Engineer: Which surface of the target does the binder cover?

Analyst: Mostly a group of strands, with neighbouring loops and helix edges, on the EIIB subunit of the Clostridioides difficile glucose PTS transporter. All structures and all gains, losses and neutral effects here are computed estimates, not measurements.

Engineer: The target sequence is MSKASQQASEYIKLVGGAENVVDVTNCATRLRLTLKDDSIISKEEDFKAVGAHGLVHNGKAIQIIIGLSVPSVREEFENLL

The starting antibody Fv, numbered sequentially along each chain, is VH: EVQLQQSGPGLVKPSQTLSLTCAISGDSISSEDYNWNWIRQSPSRGLEWLGRTGGPSGGSNDYAVSVKSRITINPDTSKNQFSLQLNSVTPEDTAVYYCARSPFDLLTETPTAYLDVWGQGTMVTVSS VL: QAVVTQPASVSGSPGQSITISCTGTSSNIGGFDDVSWYQQHPGKAPKLIIYEVSKRASGISYRFSGSKSGNTASLTISGLQAEDEANYYCSSRYRGISFGGGTKVTVL

Here is the predicted structure of the unmutated complex.
């Protein structure tokens, strides 16, 4: 299991599962998600504990700050949807 | 007045690559205000969004799950255009293909979900 | 995988009002305001008429209006005219953009 695959698996859990994910995109360093229910996601410290640099929570628009590996993490994340 | 002009072959053999181009006038492929999309339409599937590019300056490409293993969308700043490549086509890929522009929300840094300018359409038949 | 559903056809006489429904779920229409409507005449590309549920695109007649209630969005065409005879598609956001199957409007 790749590091990206392990991180993607953890992020799926922390954002409330695959069924909570309505849309996915990214920028250079951030995985950008639209969620159905943003009240069930884990706190920023839980994301950091599994390797994220931070979390931005703006309503249902969520950003996981990952760094330059974000394209690889996104690919694995989308495979789990 | 923004216009999207499509070009590309109308006939492709099975297992080959479908390749189309969309030229932009009145706007720039490099604009941070917009994303650039491909859509197709067939009698059996209706309208189907295939994907989009945020342009050359580091935006992501987003692809529909149904085609993501076969699709590439590329911006070309020198020609102010963007392309569609769809690999390993079958007769089920027969459709009218459209390019289209969508606004990008700079405040939330997210693509919008509406297509405000469309190309004229290109009929592509996949047949041996 | 039709995310949103439309009736196959709707008809009306000139001057009447008609409504086209677009039904989804709480994951798309119910939970978000990312509903759009497109008009398509035969042989032509689709044309955006309504976005974000109820906003008219530039140059679109006030005869076109949009709304939603629960998981159902609606396009209303008032003062029906012969030129309104076309196919109409709704769309929503769900892992990209998802279109309904389209509704053929016939002007009697």

What does heavy-chain Arg52Gly in CDR-H2 do?

Analyst: The arginine only grazes target Asp23. The change is predicted to weaken binding, and no reliable pose emerges. Arginine may supply charge attraction or support its loop.

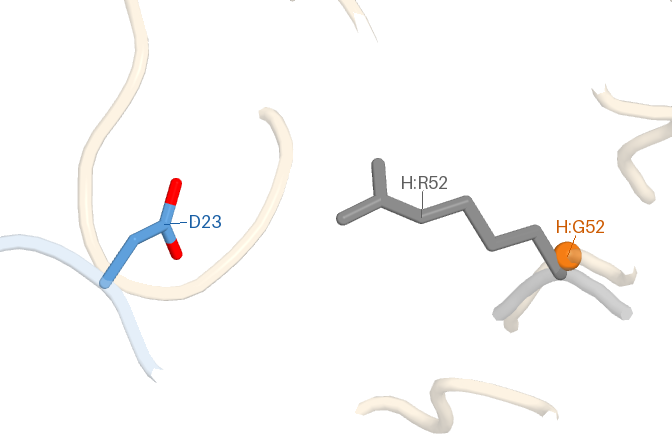
Heavy-chain Arg52Gly near target Asp23, with the old side chain gray, the new one orange and target residues blue. In every panel, a dashed line is a polar contact in that particular model; the text goes by what most predictions agree on, which may be fewer bonds.

Engineer: And light-chain Arg95Glu in CDR-L3?

Analyst: Arg95 hydrogen-bonds to the target backbone at Ala18, Val21 and Val22 and rests against Leu81. Computed binding drops sharply, leaving the pose uncertain. A negative charge probably suits neither the backbone carbonyls nor nearby acidic residues.

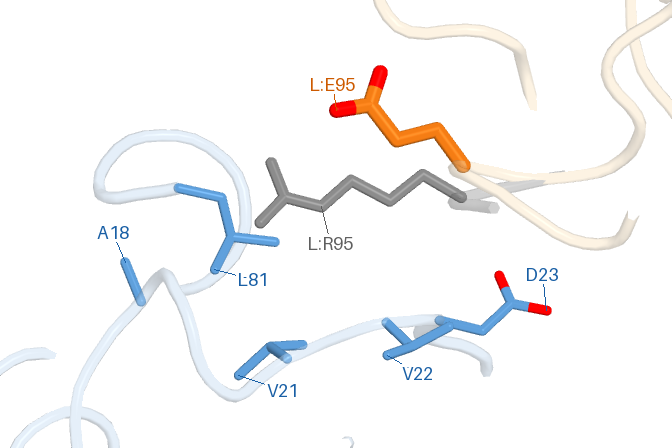
Light-chain Arg95Glu, laid onto the earlier pose, with target Ala18, Val21, Val22 and Leu81.

Engineer: What about heavy-chain Ser60Asp/light-chain Gly31Asn?

Analyst: Ser60 hydrogen-bonds to target Thr25 and Asn26, and the Gly31 backbone to target Lys60. The pair ranks far lower, without a dependable pose. Either the added charge or the loss of glycine's flexibility could be responsible.

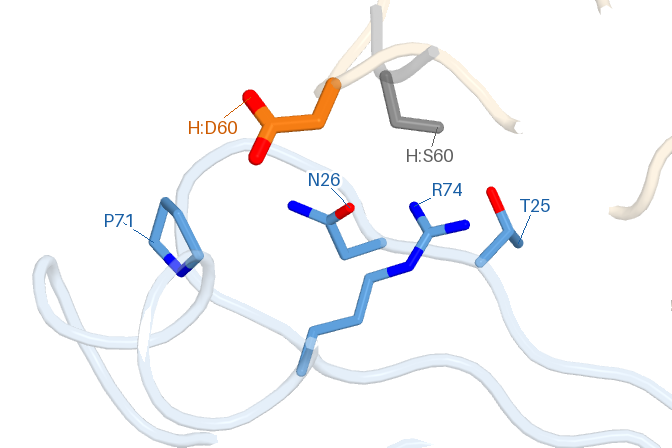
Heavy-chain Ser60Asp with target Thr25, Asn26 and Arg74.

Engineer: Light-chain Arg93His?

Analyst: Arg93 forms a salt bridge with target Asp23. The predicted effect is strongly negative, and the pose is unresolved. Histidine, shorter and mostly neutral, probably cannot replace that pairing.

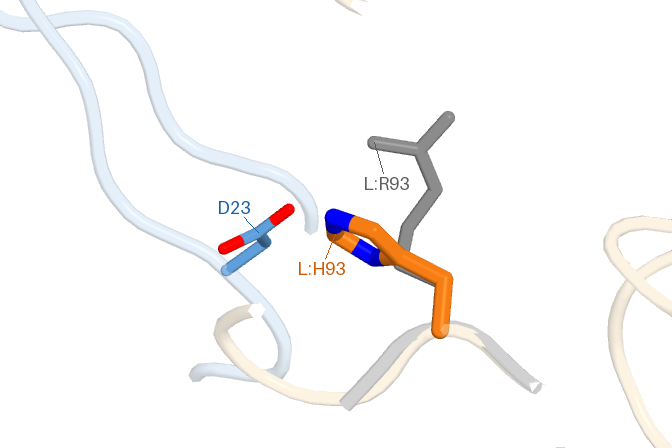
Light-chain Arg93His, laid onto the earlier pose, with target Asp23.

Engineer: Heavy-chain Glu109Gln, in CDR-H3?

Analyst: Glu109 lies against target Arg32 in a salt bridge. Computed binding goes up substantially, making this the template, our running best. Glutamine stays against Arg32 and hydrogen-bonds to it and to target Gln63. That network may suit the site, though the contacts alone do not establish why.

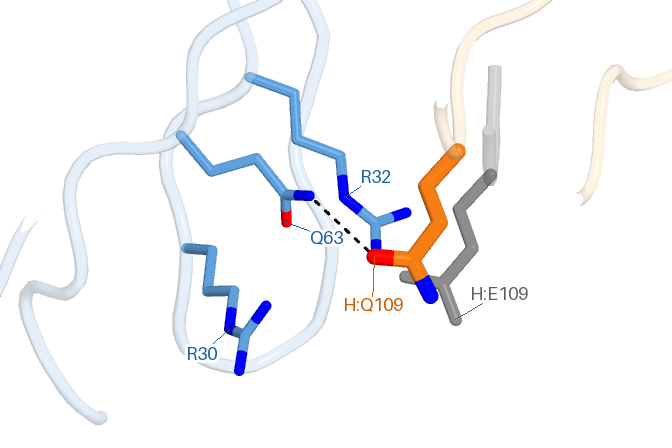
Heavy-chain Glu109Gln with target Arg30, Arg32 and Gln63.

Engineer: How does heavy-chain Phe104Lys/Thr108Pro fare?

Analyst: Phe104 brushes target Arg32, and Thr108 brushes Asn58, Ala61 and Gln63. The pair is predicted to be very harmful. Lysine finds no stable contact, proline stays peripheral, and heavy-chain Gln109 loses its bond to target Gln63. Either change might distort CDR-H3.

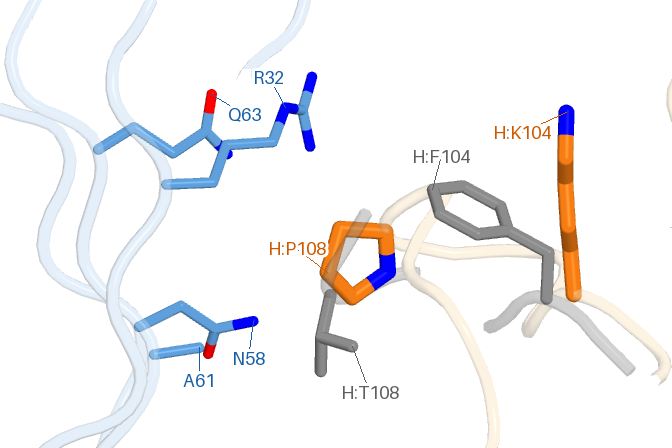
Heavy-chain Phe104Lys/Thr108Pro with target Arg32, Asn58, Ala61 and Gln63.

Engineer: Light-chain Phe32Leu, in CDR-L1?

Analyst: Phe32 sits against target Val22, Thr34, Lys36 and Lys60. The variant ranks higher and becomes the template. Leucine keeps Val22 and Thr34, while light-chain Arg95 shifts a hydrogen bond from target Ala18 to Val22. A smaller hydrophobic group may let the loops settle better.

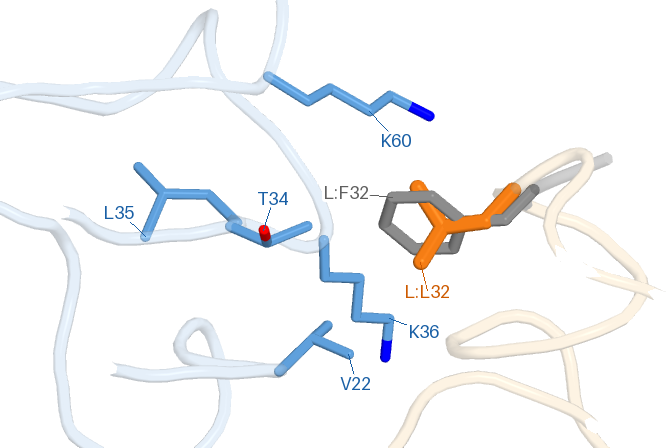
Light-chain Phe32Leu with target Val22, Thr34, Lys36 and Lys60.

Engineer: Heavy-chain Pro111Gln?

Analyst: In this template, Pro111 only skims target Thr25. Computed binding falls steeply. Glutamine skims it too, but CDR-H3 loses contacts with target Asn58, Ala61 and Gln63, suggesting that proline's rigidity shapes the loop.

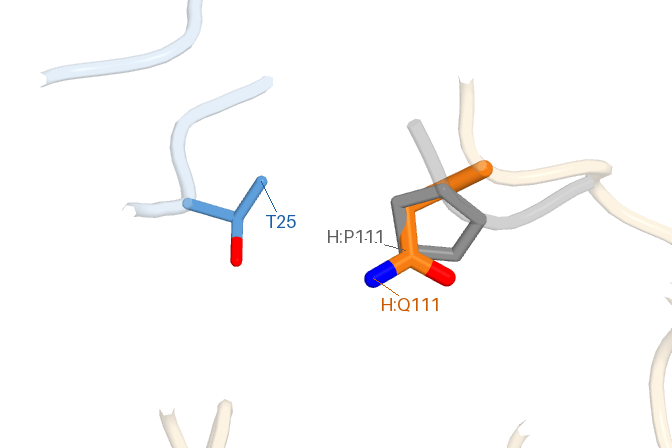
Heavy-chain Pro111Gln with target Thr25.

Engineer: What happens with heavy-chain Arg52Ser/light-chain Ser26Asn?

Analyst: They lightly touch target Asp23 and Lys36, respectively. The round ranks much lower. Ser52 has no lasting contact, and Asn26 remains marginal. Losing arginine may matter, as in the glycine round, but it is not isolated here.

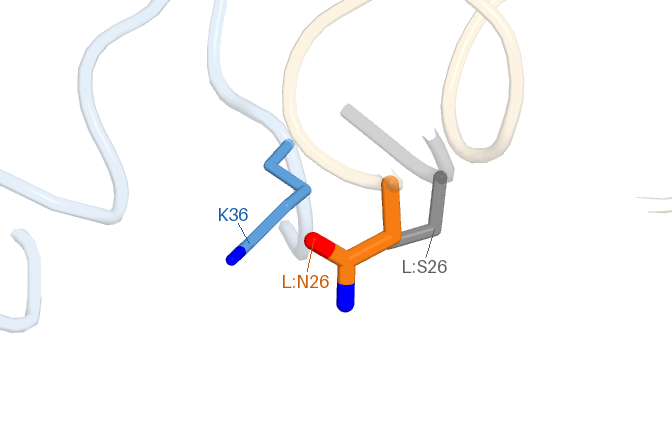
Light-chain Ser26Asn with target Lys36.

Engineer: Light-chain Arg95Val?

Analyst: Arg95 now bonds to the target backbone at Val21 and Val22 and touches Leu81. Valine is predicted to weaken binding greatly. Only the backbone-to-backbone bond with Val22 survives. A short side chain, branched next to the backbone, may fit poorly.

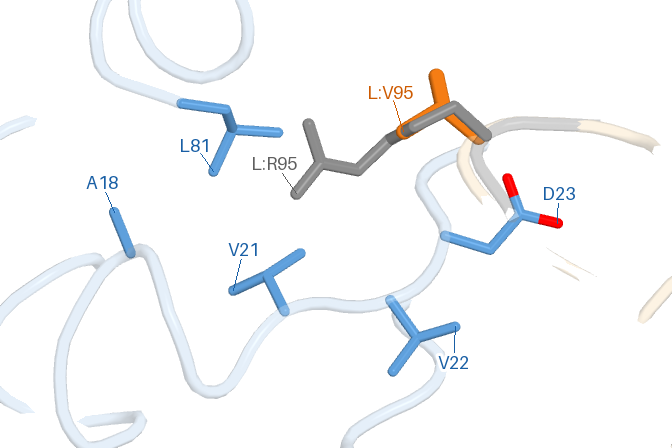
Light-chain Arg95Val with target Val21, Val22 and Leu81.

Engineer: Light-chain Ser26Asp/Tyr94Glu?

Analyst: Ser26 is at the fringe of target Lys36, and Tyr94 at that of Val22. The predicted effect is negative. Neither acid gains a firm contact, and light-chain Arg95 trades bonds to the target backbone for a salt bridge with Glu78. Extra negative charge may unsettle this region.

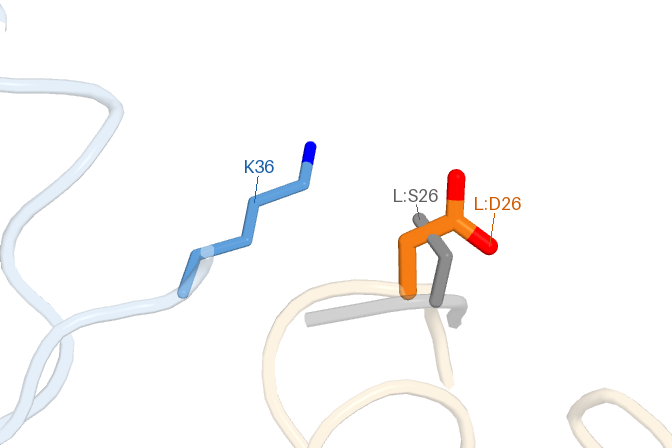
Light-chain Ser26Asp with target Lys36.

Engineer: Heavy-chain Ser60Phe/Gln109Lys?

Analyst: Ser60 hydrogen-bonds to target Thr25, Asn26 and Arg74, and Gln109 to Arg32 and Gln63. Computed binding is about unchanged, so the template stays. Phenylalanine rests on Asn26, and lysine on Arg32 and Gln63. Packing may compensate for the lost bonds.

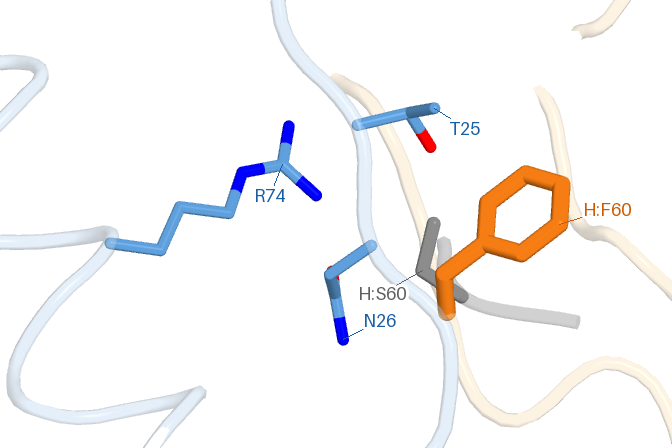
Heavy-chain Ser60Phe with target Thr25, Asn26 and Arg74.

Engineer: And heavy-chain Ser60Tyr/Gln109Lys?

Analyst: The same hydrogen bonds are at stake. This pair is predicted to be harmless, though it does not replace the template. Tyrosine spreads over target Asn26, Cys27 and Ala28, and lysine packs as before. Their effects could be small or could cancel.

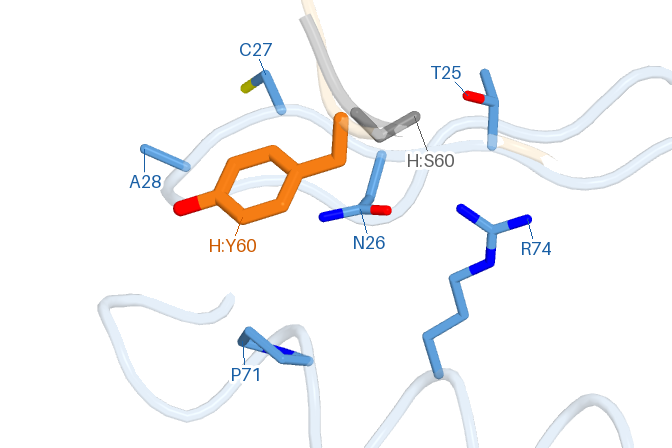
Heavy-chain Ser60Tyr with target Asn26, Cys27 and Ala28.

Engineer: Heavy-chain Gly58Val/Thr108His?

Analyst: Gly58 has no regular target contact, while Thr108 leans on target Ala61. Together the changes are predicted to strengthen binding, and both carry forward. Valine just reaches target Cys27 and Ala28, and histidine covers Asn58 and Ala61. Broader coverage may help, though neither can be credited alone.

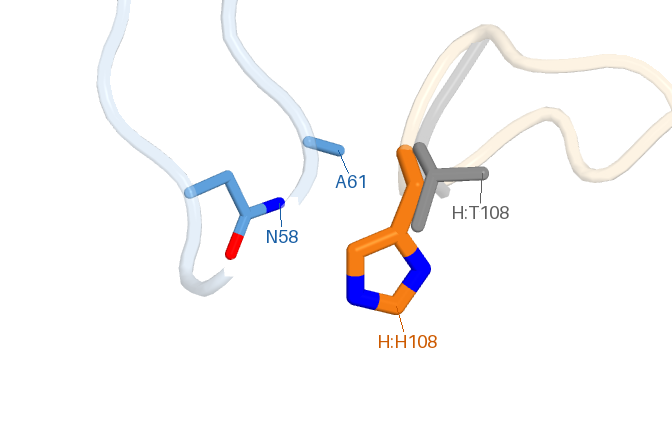
Heavy-chain Thr108His with target Asn58 and Ala61.

Engineer: Heavy-chain Leu107Tyr/light-chain Ser27Arg?

Analyst: The Leu107 backbone bonds to target Asn58, and Ser27 grazes Glu19, Val22 and Lys36. The pair is predicted to be helpful and joins the template. Tyrosine keeps the bond and adds packing against Asn58. Arginine lies along Val22 and Lys36 and forms a salt bridge and hydrogen bond with Glu19. Either longer reach could explain the gain.

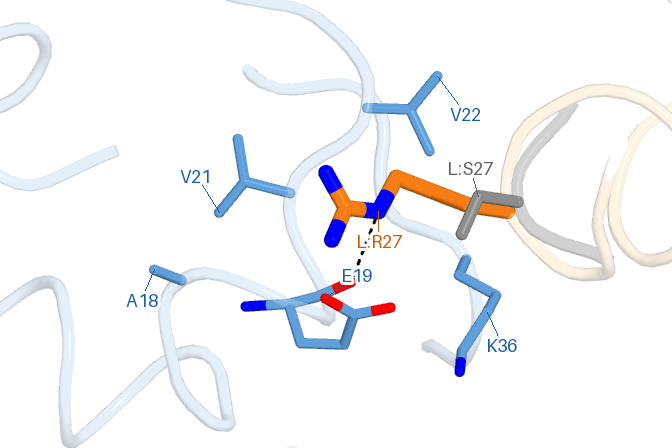
Light-chain Ser27Arg with target Glu19, Val22 and Lys36.

Engineer: Heavy-chain Ser60Arg/light-chain Tyr94Arg?

Analyst: Ser60 bonds to target Asn26, and Tyr94 now rests on Val22. Computed binding goes down heavily. Arg60 hardly reaches Asn26, and Arg94 bonds to the target's Val21 backbone instead of packing. Heavy-chain Gln109 also loses target Gln63. Either long, charged side chain may disturb the fit.

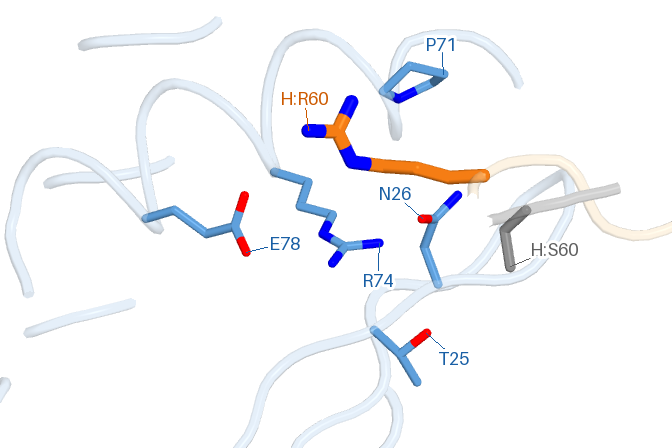
Heavy-chain Ser60Arg with target Thr25, Asn26 and Arg74.

Engineer: Light-chain Arg95Leu?

Analyst: Here Arg95 pairs with target Glu78, touches Leu81 and bonds backbone-to-backbone with Val22. The variant ranks about level, and the template stays. Leucine keeps only the backbone bond, as valine did, so contacts do not explain their difference. Its shape may fit better, or the newer template may depend less on arginine.

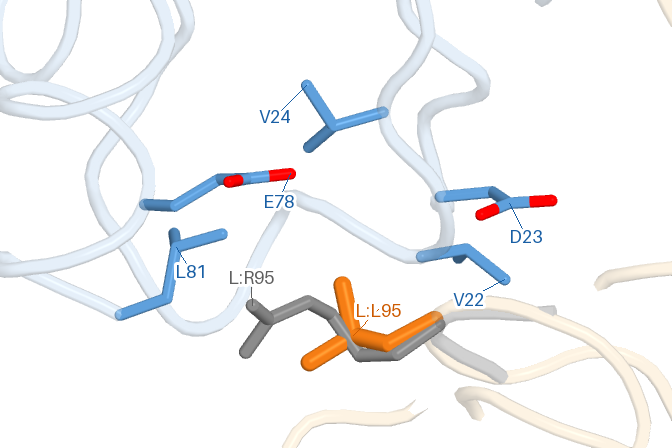
Light-chain Arg95Leu with target Val22, Glu78 and Leu81.

Engineer: And going back with heavy-chain Gln109Glu?

Analyst: Gln109 bonds to target Arg32 and Gln63. The predicted effect is neutral, and glutamine is retained. Glutamate keeps those bonds and forms salt bridges with target Arg30 and Arg32. Glutamine's earlier advantage therefore seems to depend on its surroundings, which have since changed.

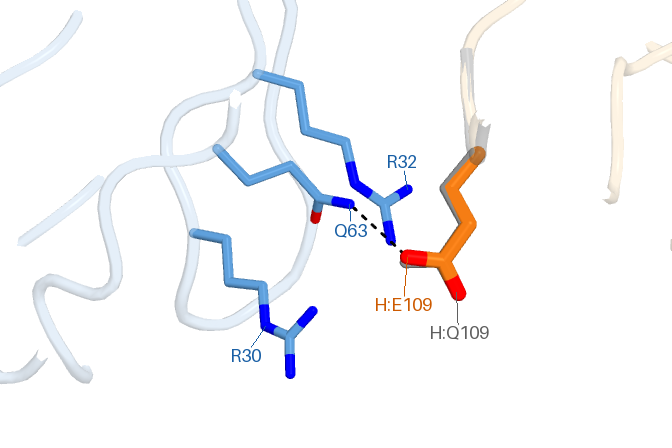
Heavy-chain Gln109Glu with target Arg30, Arg32 and Gln63.

Engineer: Which design is best overall?

Analyst: The one combining heavy-chain Gly58Val/Leu107Tyr/Thr108His/Glu109Gln with light-chain Ser27Arg/Phe32Leu. It ranks far above the start, with a confidently predicted interface.

Its sequence is VH: EVQLQQSGPGLVKPSQTLSLTCAISGDSISSEDYNWNWIRQSPSRGLEWLGRTGGPSVGSNDYAVSVKSRITINPDTSKNQFSLQLNSVTPEDTAVYYCARSPFDLYHQTPTAYLDVWGQGTMVTVSS VL: QAVVTQPASVSGSPGQSITISCTGTSRNIGGLDDVSWYQQHPGKAPKLIIYEVSKRASGISYRFSGSKSGNTASLTISGLQAEDEANYYCSSRYRGISFGGGTKVTVL

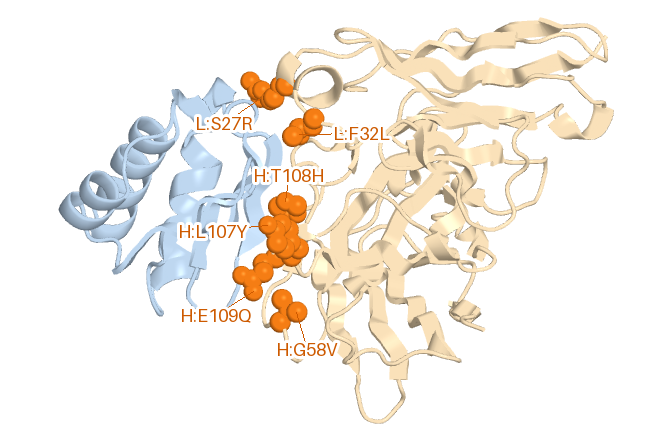
The final complex, with the target pale blue, the binder pale orange and side chains that differ from the start as orange spheres.

Engineer: What does this target want from a binder?

Analyst: The predictions favor arginines facing target Asp23, at light-chain 93 and heavy-chain 52, and a compact hydrophobic residue at light-chain 32 against target Val22 and Thr34. Light-chain 95 and 96 grip the target's Val22–Asp23 stretch through their backbone, with arginine or, in the later template, leucine at 95. Heavy-chain Ser60, Asn61 and Asp62 hold target Thr25, Asn26 and Arg74.

In CDR-H3, they favor keeping Pro111 and placing glutamine, or in the later loop glutamate, at 109 against target Arg32 and Gln63. Larger residues at heavy-chain 107 and 108 beside target Asn58, and light-chain Arg27 beside target Glu19, are favored within paired changes.

They argue against glutamate or valine at light-chain 95, replacing the arginines near target Asp23, and disturbing the shape of CDR-H3. Charged residues at heavy-chain 60 or light-chain 94 also look risky, although that evidence comes only from pairs.